# Substitutions in a minibinder against a Halomonadaceae DUF3261 protein

The starting design is a 65-residue minibinder that lays one strand alongside a strand of its target, a DUF3261 domain-containing protein from Halomonadaceae. The preceding loop meets a target helix, and the binder's second helix rests on the target's sheet. All structures and binding outcomes here are computed predictions rather than measurements.

Target sequence: MSRHRVRPRVWLLALCLSLAGCAGLDEEPRNMRQAVYGMSSQAAEALLASPPWSGMSQDMVVMLAPPTVDATLGISAGRLTETLGRALLALEDGPQVLDWTPSMMADDAPANHWILESRLDGNGVIRLSDRELLPYQWEITLRRPGEEAPSWRATLAGALDASAL

Starting design: MSELQKEFKKFLKENGFEKEVEFDEPDPDIEFRFTEVQKPDDDDPNAGETLFDLFLKFLEKLASQ

This is the structural model for those sequences.
């Protein structure tokens, strides 16, 4: 076996590369992962471009609540949360990110904490002459813990190419 | 998908939509993307829901051709 003809450290590196390749063989389609990444990058950029806070974004903490996702889109809510979190962390001078849990105490929340809630809705299939589209609307809100209404809202929308998913 | 975005921009003008819409660059897997951010003091009656409704009407118009 060619991997075993080399030093053990080289074999471990090859094994690590194999594990990375196995992650790419995830049952979730690659085109869906790319679409979720694109949507998440767009959301992160929209937040940084016009945030609800007056201070520096790098001093803020964004807590991600579980999103509501229309099952007909075939997008995992967990994948969406994870990918949005990574997109926010990838921002230059962007906020810190935590997963939100109900056990967090709202009456003791620091002034720099924000709750991100979101809803991803579909609208069925629209068939064009040469392709099929899945329209979507992703509504994202930020609110302060303890406030009833959000102080920031963005709507990201578009259409997925259903034949590519 | 710049051609589709150009057609949608034209459709928006024809339907009297004056609010600025931010279009993102196309992705191989996402045919078309746009973003509307609402400020707390925005009382524009043509806010977000109208834009998405127009987007759906635009797509249905294309589908009927």

Each trial alters the incumbent, the best binder so far.

## Trial 1

Binder P40 grazes target S151, while helix residues L56 and L59 share target P135 and touch N123 and I126, respectively. What do P40E, L56K and L59Y do together?

Predicted affinity falls, and no reliable pose emerges. Disrupting the helix's nonpolar face is a plausible cause, though the substitutions cannot be separated.

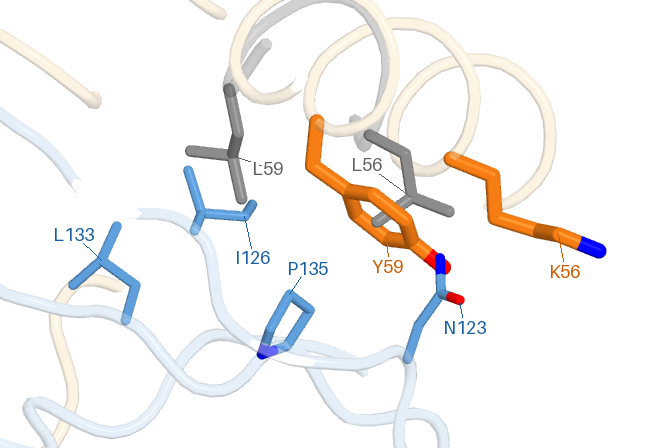
L56K and L59Y near target N123, I126 and P135, with old side chains gray, new ones orange and target residues blue. These views use one predicted model apiece and draw its polar contacts as dashes; the text counts only contacts that most of the models share.

## Trial 2

Binder loop residue D29 rests against target N31. Does D29E matter?

Predicted affinity holds steady. Glutamate adds contacts with target A35 and L165 and a backbone hydrogen bond to D161, but either acid seems to serve.

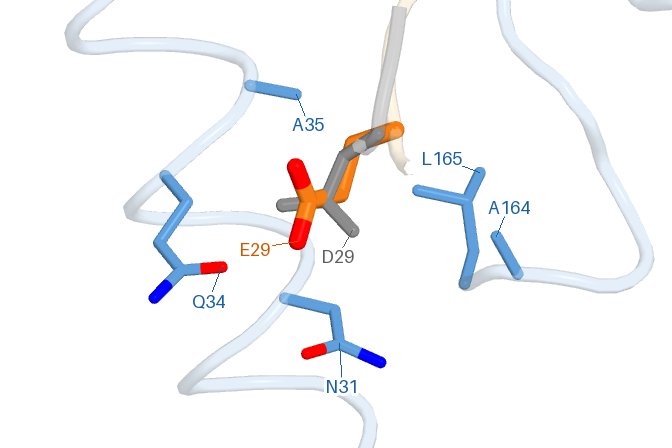
D29E beside target N31, A35 and L165.

## Trial 3

What follows from L56H, where the binder's leucine lies against target N123 and P135?

The modelled interface deteriorates. Histidine hydrogen-bonds to target N123 but leaves P135, suggesting that a polar bond cannot replace nonpolar packing on the proline ring.

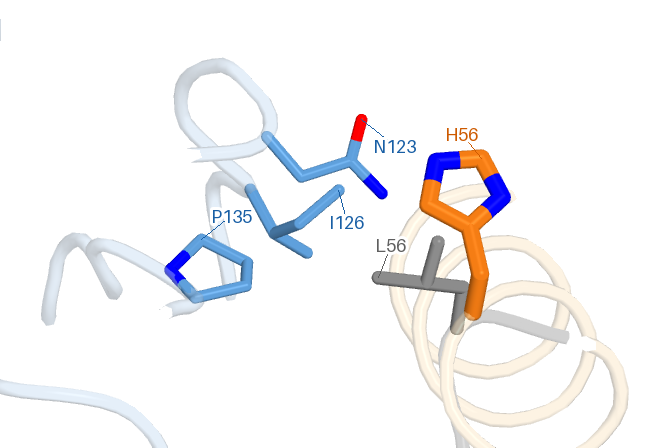
L56H beside target N123 and P135.

## Trial 4

Binder helix residue F52 covers target P135, Y136, Q137 and A157. How does F52N fare?

It is expected to reduce affinity. Asparagine touches only target T155, and binder L56 loses its contacts too. A small polar group probably cannot cover this broad patch.

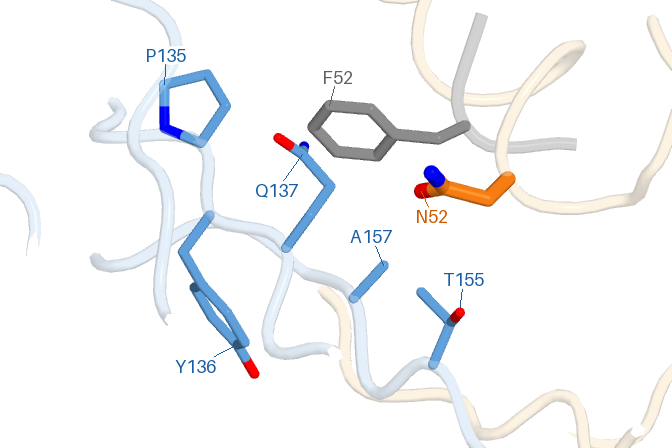
F52N among target P135, Y136, Q137, T155 and A157.

## Trial 5

Binder E31 forms a salt bridge with target R131 and touches L133, binder F32 skims the target strand, and binder R33 meets target G38 and Q42. What comes of E31A, F32I and R33Y?

Predicted affinity barely moves. The salt bridge and target G38 contacts disappear, while binder I32 gains a backbone bond to target A159. The losses may be minor or offset.

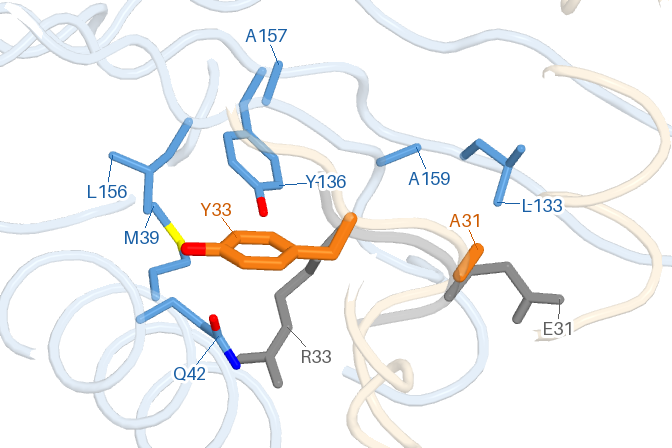
E31A and R33Y near target Q42, L133 and A159.

## Trial 6

Binder strand residue E36 pairs with target T155, backbone to backbone. What is the effect of E36H?

Predicted affinity rises sharply, and this variant becomes the incumbent. Histidine keeps the same bond and adds no contact, so contacts do not explain the gain. Removing a negative charge may help.

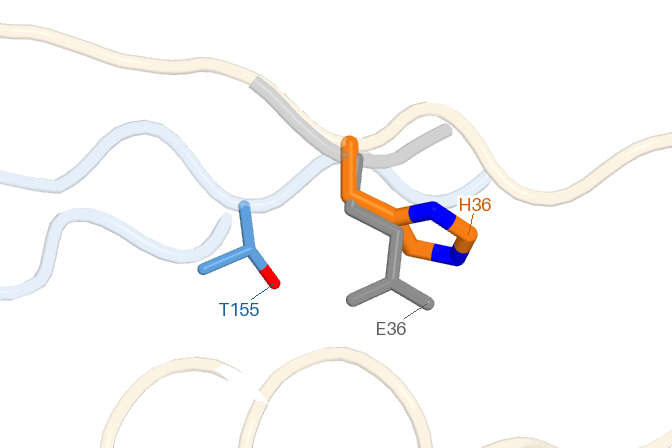
E36H opposite target T155.

## Trial 7

With binder H36 now bonded to the backbone of target T155, what does H36L do?

Expected affinity is about the same, and H36 stays. Leucine preserves the backbone bond, suggesting that the earlier gain owes more to losing glutamate than to acquiring histidine.

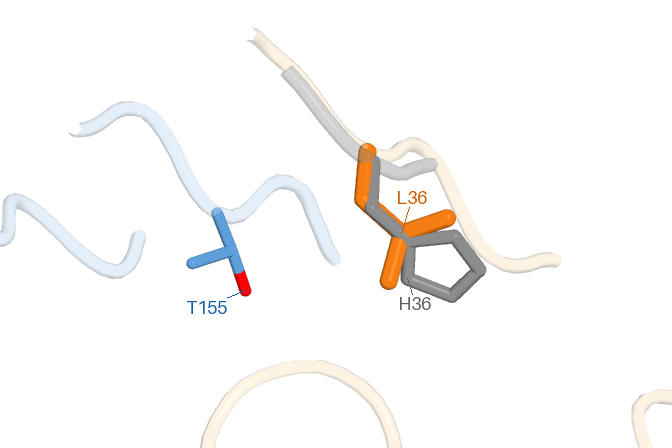
H36L opposite target T155.

## Trial 8

Binder D29 touches target N31, binder T35 hydrogen-bonds to target Q42, and binder F55 lies over target G158 and A159. How do D29T, T35Y and F55H compare?

Together they are expected to reduce affinity. Threonine adds a backbone bond to target D161, but tyrosine loses the Q42 bond, and histidine bonds to G158 while leaving A159. Either loss could be responsible.

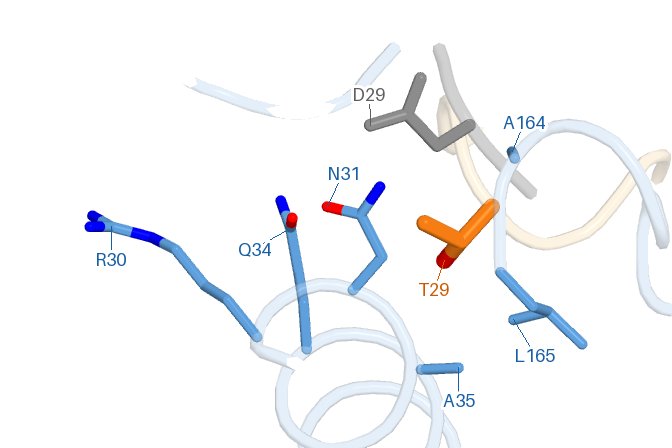
D29T near target N31, A35 and A164.

## Trial 9

Binder loop residue I30 leans on target A35. What happens with I30E?

Predicted affinity falls steeply, and the binder cannot be placed with confidence. A carboxylate is probably costly to bury against this nonpolar site.

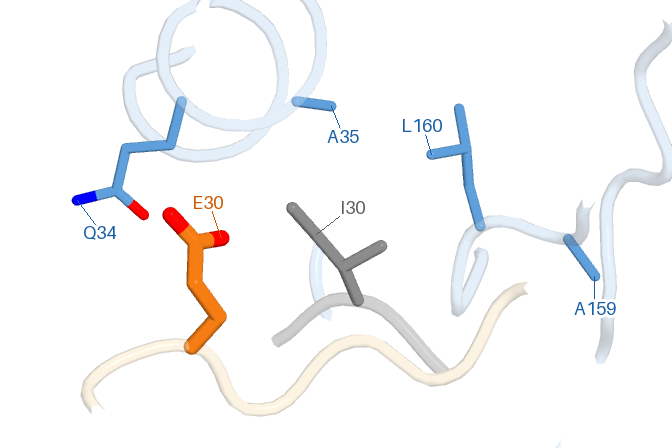
I30E, overlaid on the earlier pose, near target A35 and L160.

## Trial 10

Binder I30 touches target A35, binder V37 meets target W152, and binder F52 covers the patch around target P135. What results from I30V, V37D and F52Y?

The modelled interface deteriorates markedly. Valine keeps target A35, but aspartate leaves W152 and tyrosine loses N123 and P135. Binder Q38 also releases target R153. A charge beside tryptophan may loosen the strand's end, though V37D is not tested alone.

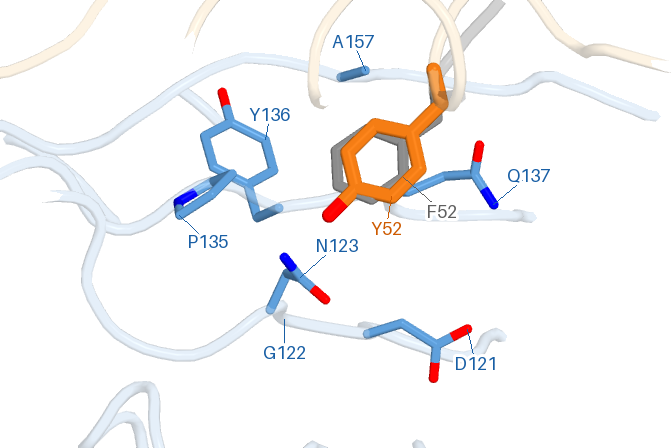
F52Y among target N123, P135, Y136 and Q137.

## Trial 11

Binder D24 and T35 both contact target Q42, while binder D53 has no lasting partner. What do D24G, T35Q and D53N bring?

The modelled interface improves, and all three join the incumbent. Glutamine retains threonine's contacts with target Q42 and L156, while the other two make no stable contact. Shedding two acids may help, but no single substitution can be credited.

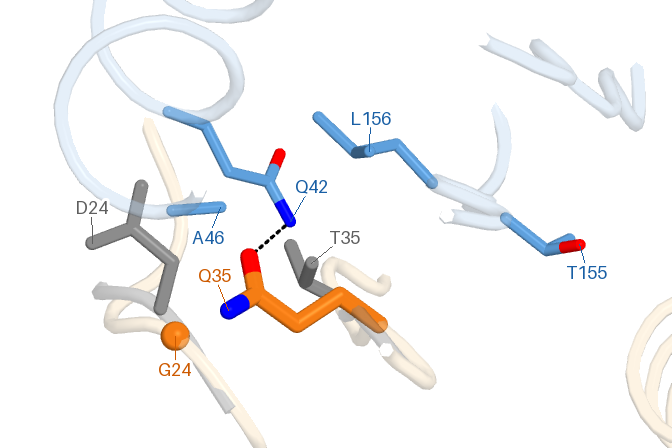
T35Q and D24G with target Q42 and L156.

## Trial 12

Binder P28 brushes target A164, binder F52 sits by target P135, and binder F55 covers target G158 and A159. Where do P28L, F52W and F55G lead?

They are expected to reduce affinity greatly. Tryptophan keeps its patch and adds target A157, leucine remains peripheral, and glycine loses contact. The missing F55 ring is the likeliest cause, perhaps compounded by glycine weakening the helix.

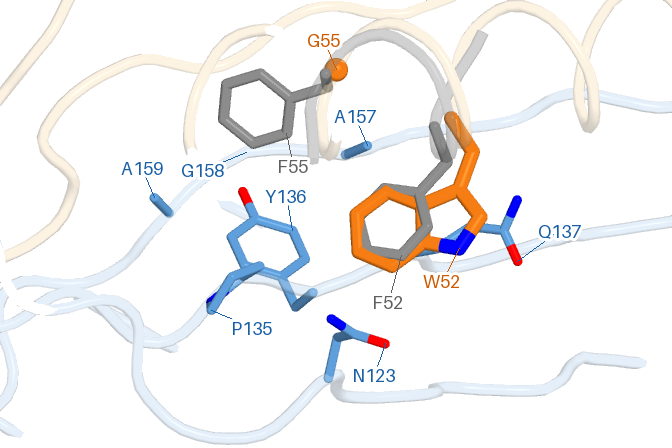
F52W and F55G over target P135, A157, G158 and A159.

## Trial 13

Binder I30 contacts target A35 and Y136, binder F34 pairs with target A157, and binder F52 spans target N123 and P135 through Q137. What about I30T, F34D and F52M?

Predicted affinity falls far, and the pose changes. Threonine and aspartate disengage, while methionine moves to target L133 and A159 through D161. Making two nonpolar anchors polar probably undoes the original fit.

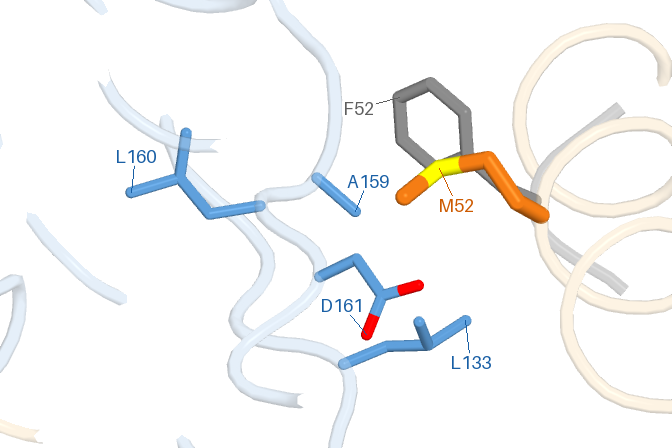
F52M near target L133, A159, L160 and D161, with the old binder overlaid on the new pose.

## Trial 14

Binder D29 meets target N31 and D161, binder F55 covers target G158 and A159, and binder L59 touches target I126 and P135. How do D29N, F55R and L59F perform?

The modelled interface deteriorates severely. Asparagine and phenylalanine keep the old partners, but arginine turns toward the backbone of target Y136, and binder F52 loses target P135 and Y136. Arginine may be disturbing the helix's aromatic packing.

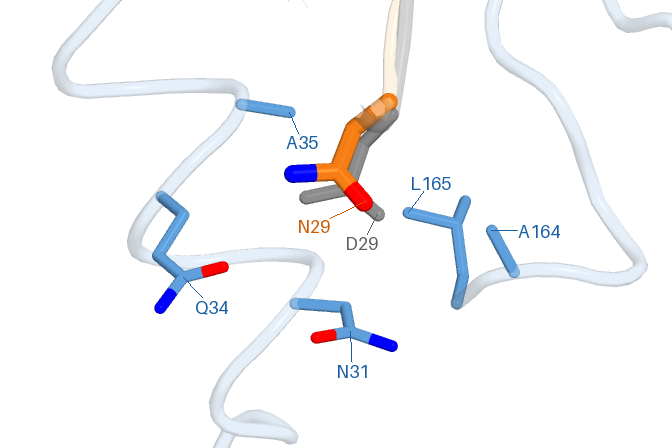
D29N beside target N31 and A35.

## Trial 15

Binder E31 lies between target R131 and D161, binder Q35 bonds to target Q42, and binder H36 pairs with target T155. Do E31V, Q35T and H36F shift the balance?

Predicted affinity is essentially unchanged. Valine loses the salt bridge but rests on target L133 and D161, and the bonds to Q42 and T155 persist. Relief from repulsion by D161 may offset the lost attraction.

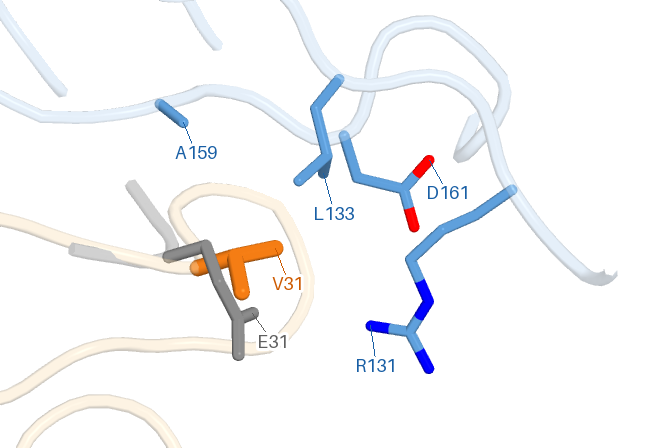
E31V among target R131, L133 and D161.

## Trial 16

Near the binder helix's end, A63 only just reaches target I126, R127 and L128. What does A63F change?

A large fall in predicted affinity follows. The ring contacts target L128, but binder D29 loses target N31, and binder F32 loses its backbone bond to target A159. Extra bulk may lever the binder out of position.

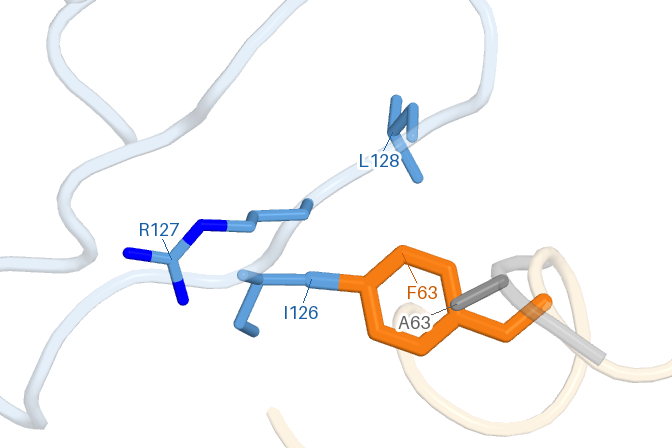
A63F beside target I126, R127 and L128.

## Trial 17

Binder D27 grazes target G38, binder D29 meets target N31 and D161, and binder A63 skirts the loop around target R127. What is expected of D27E, D29E and A63K?

Predicted affinity falls heavily, leaving no dependable pose. D29E alone is neutral in trial 2, so suspicion rests on the others, particularly a long, positive lysine near target R127.

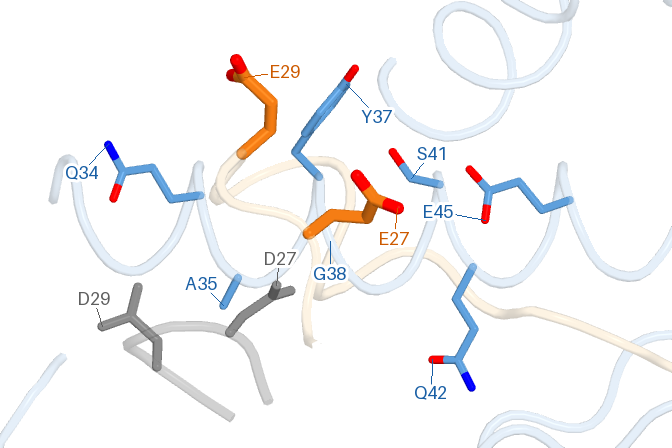
D27E and D29E, overlaid on the earlier pose, near target A35, G38 and Q42.

## Trial 18

Binder E31 pairs with target R131, touches L133, bonds to the A159 backbone and sits near the like-charged D161. How does E31P turn out?

It is expected to enhance affinity and is carried forward. Proline gives up those interactions to rest on target D161, while binder F32 settles against target L133, G158 and A159. Alanine and valine also remove the acid, without gain in their combinations, so proline's rigid backbone may be what helps.

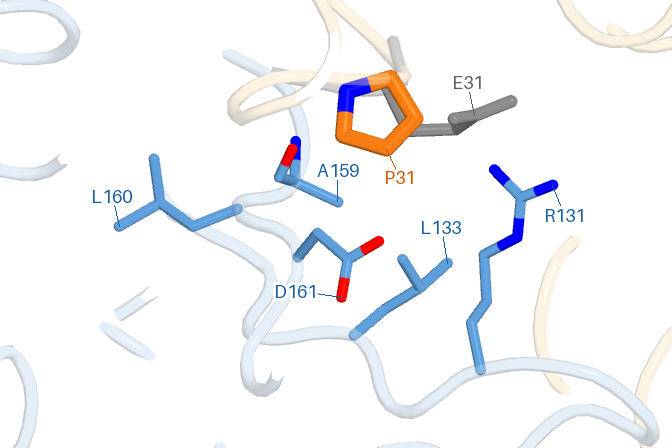
E31P among target R131, L133, A159 and D161.

## The best design and what the target favors

The best design comes from trial 18 and carries D24G, E31P, T35Q, E36H and D53N. Its interface is confidently modelled, and its predicted affinity is far above that of the starting design.

Final design: MSELQKEFKKFLKENGFEKEVEFGEPDPDIPFRFQHVQKPDDDDPNAGETLFNLFLKFLEKLASQ

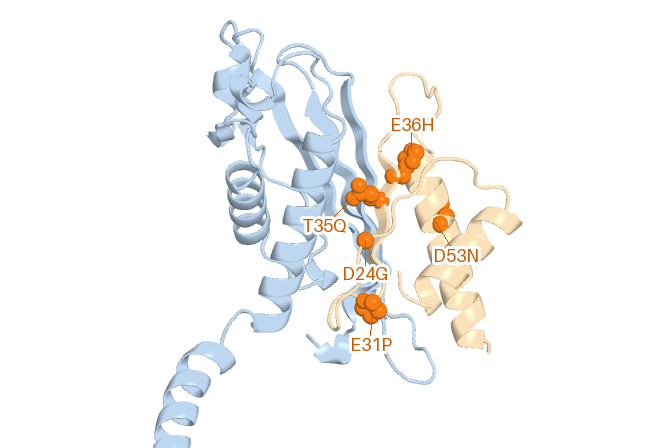
The final complex, with the target pale blue, the binder pale orange and substituted side chains as orange spheres.

The predictions favor a binder whose residues 32, 34, 36 and 38 pair through their backbones with target A159, A157, T155 and R153. Nonpolar side chains flank this pairing, with binder I30 against target A35 and binder V37 against target W152. Binder position 31 does best with proline, and position 35 accepts glutamine or threonine bonded to target Q42. At binder position 36, histidine or a hydrophobic residue is preferred to glutamate.

On the binder helix, the predictions favor phenylalanines at 52 and 55, leucines at 56 and 59 around target P135, and a small residue at 63. They disfavor an acid at binder position 30, polar replacements at 52 and 56, and bulk at 63. Acids at 34 and 37 and replacements for F55 also look unfavorable, though that evidence comes only from combined substitutions.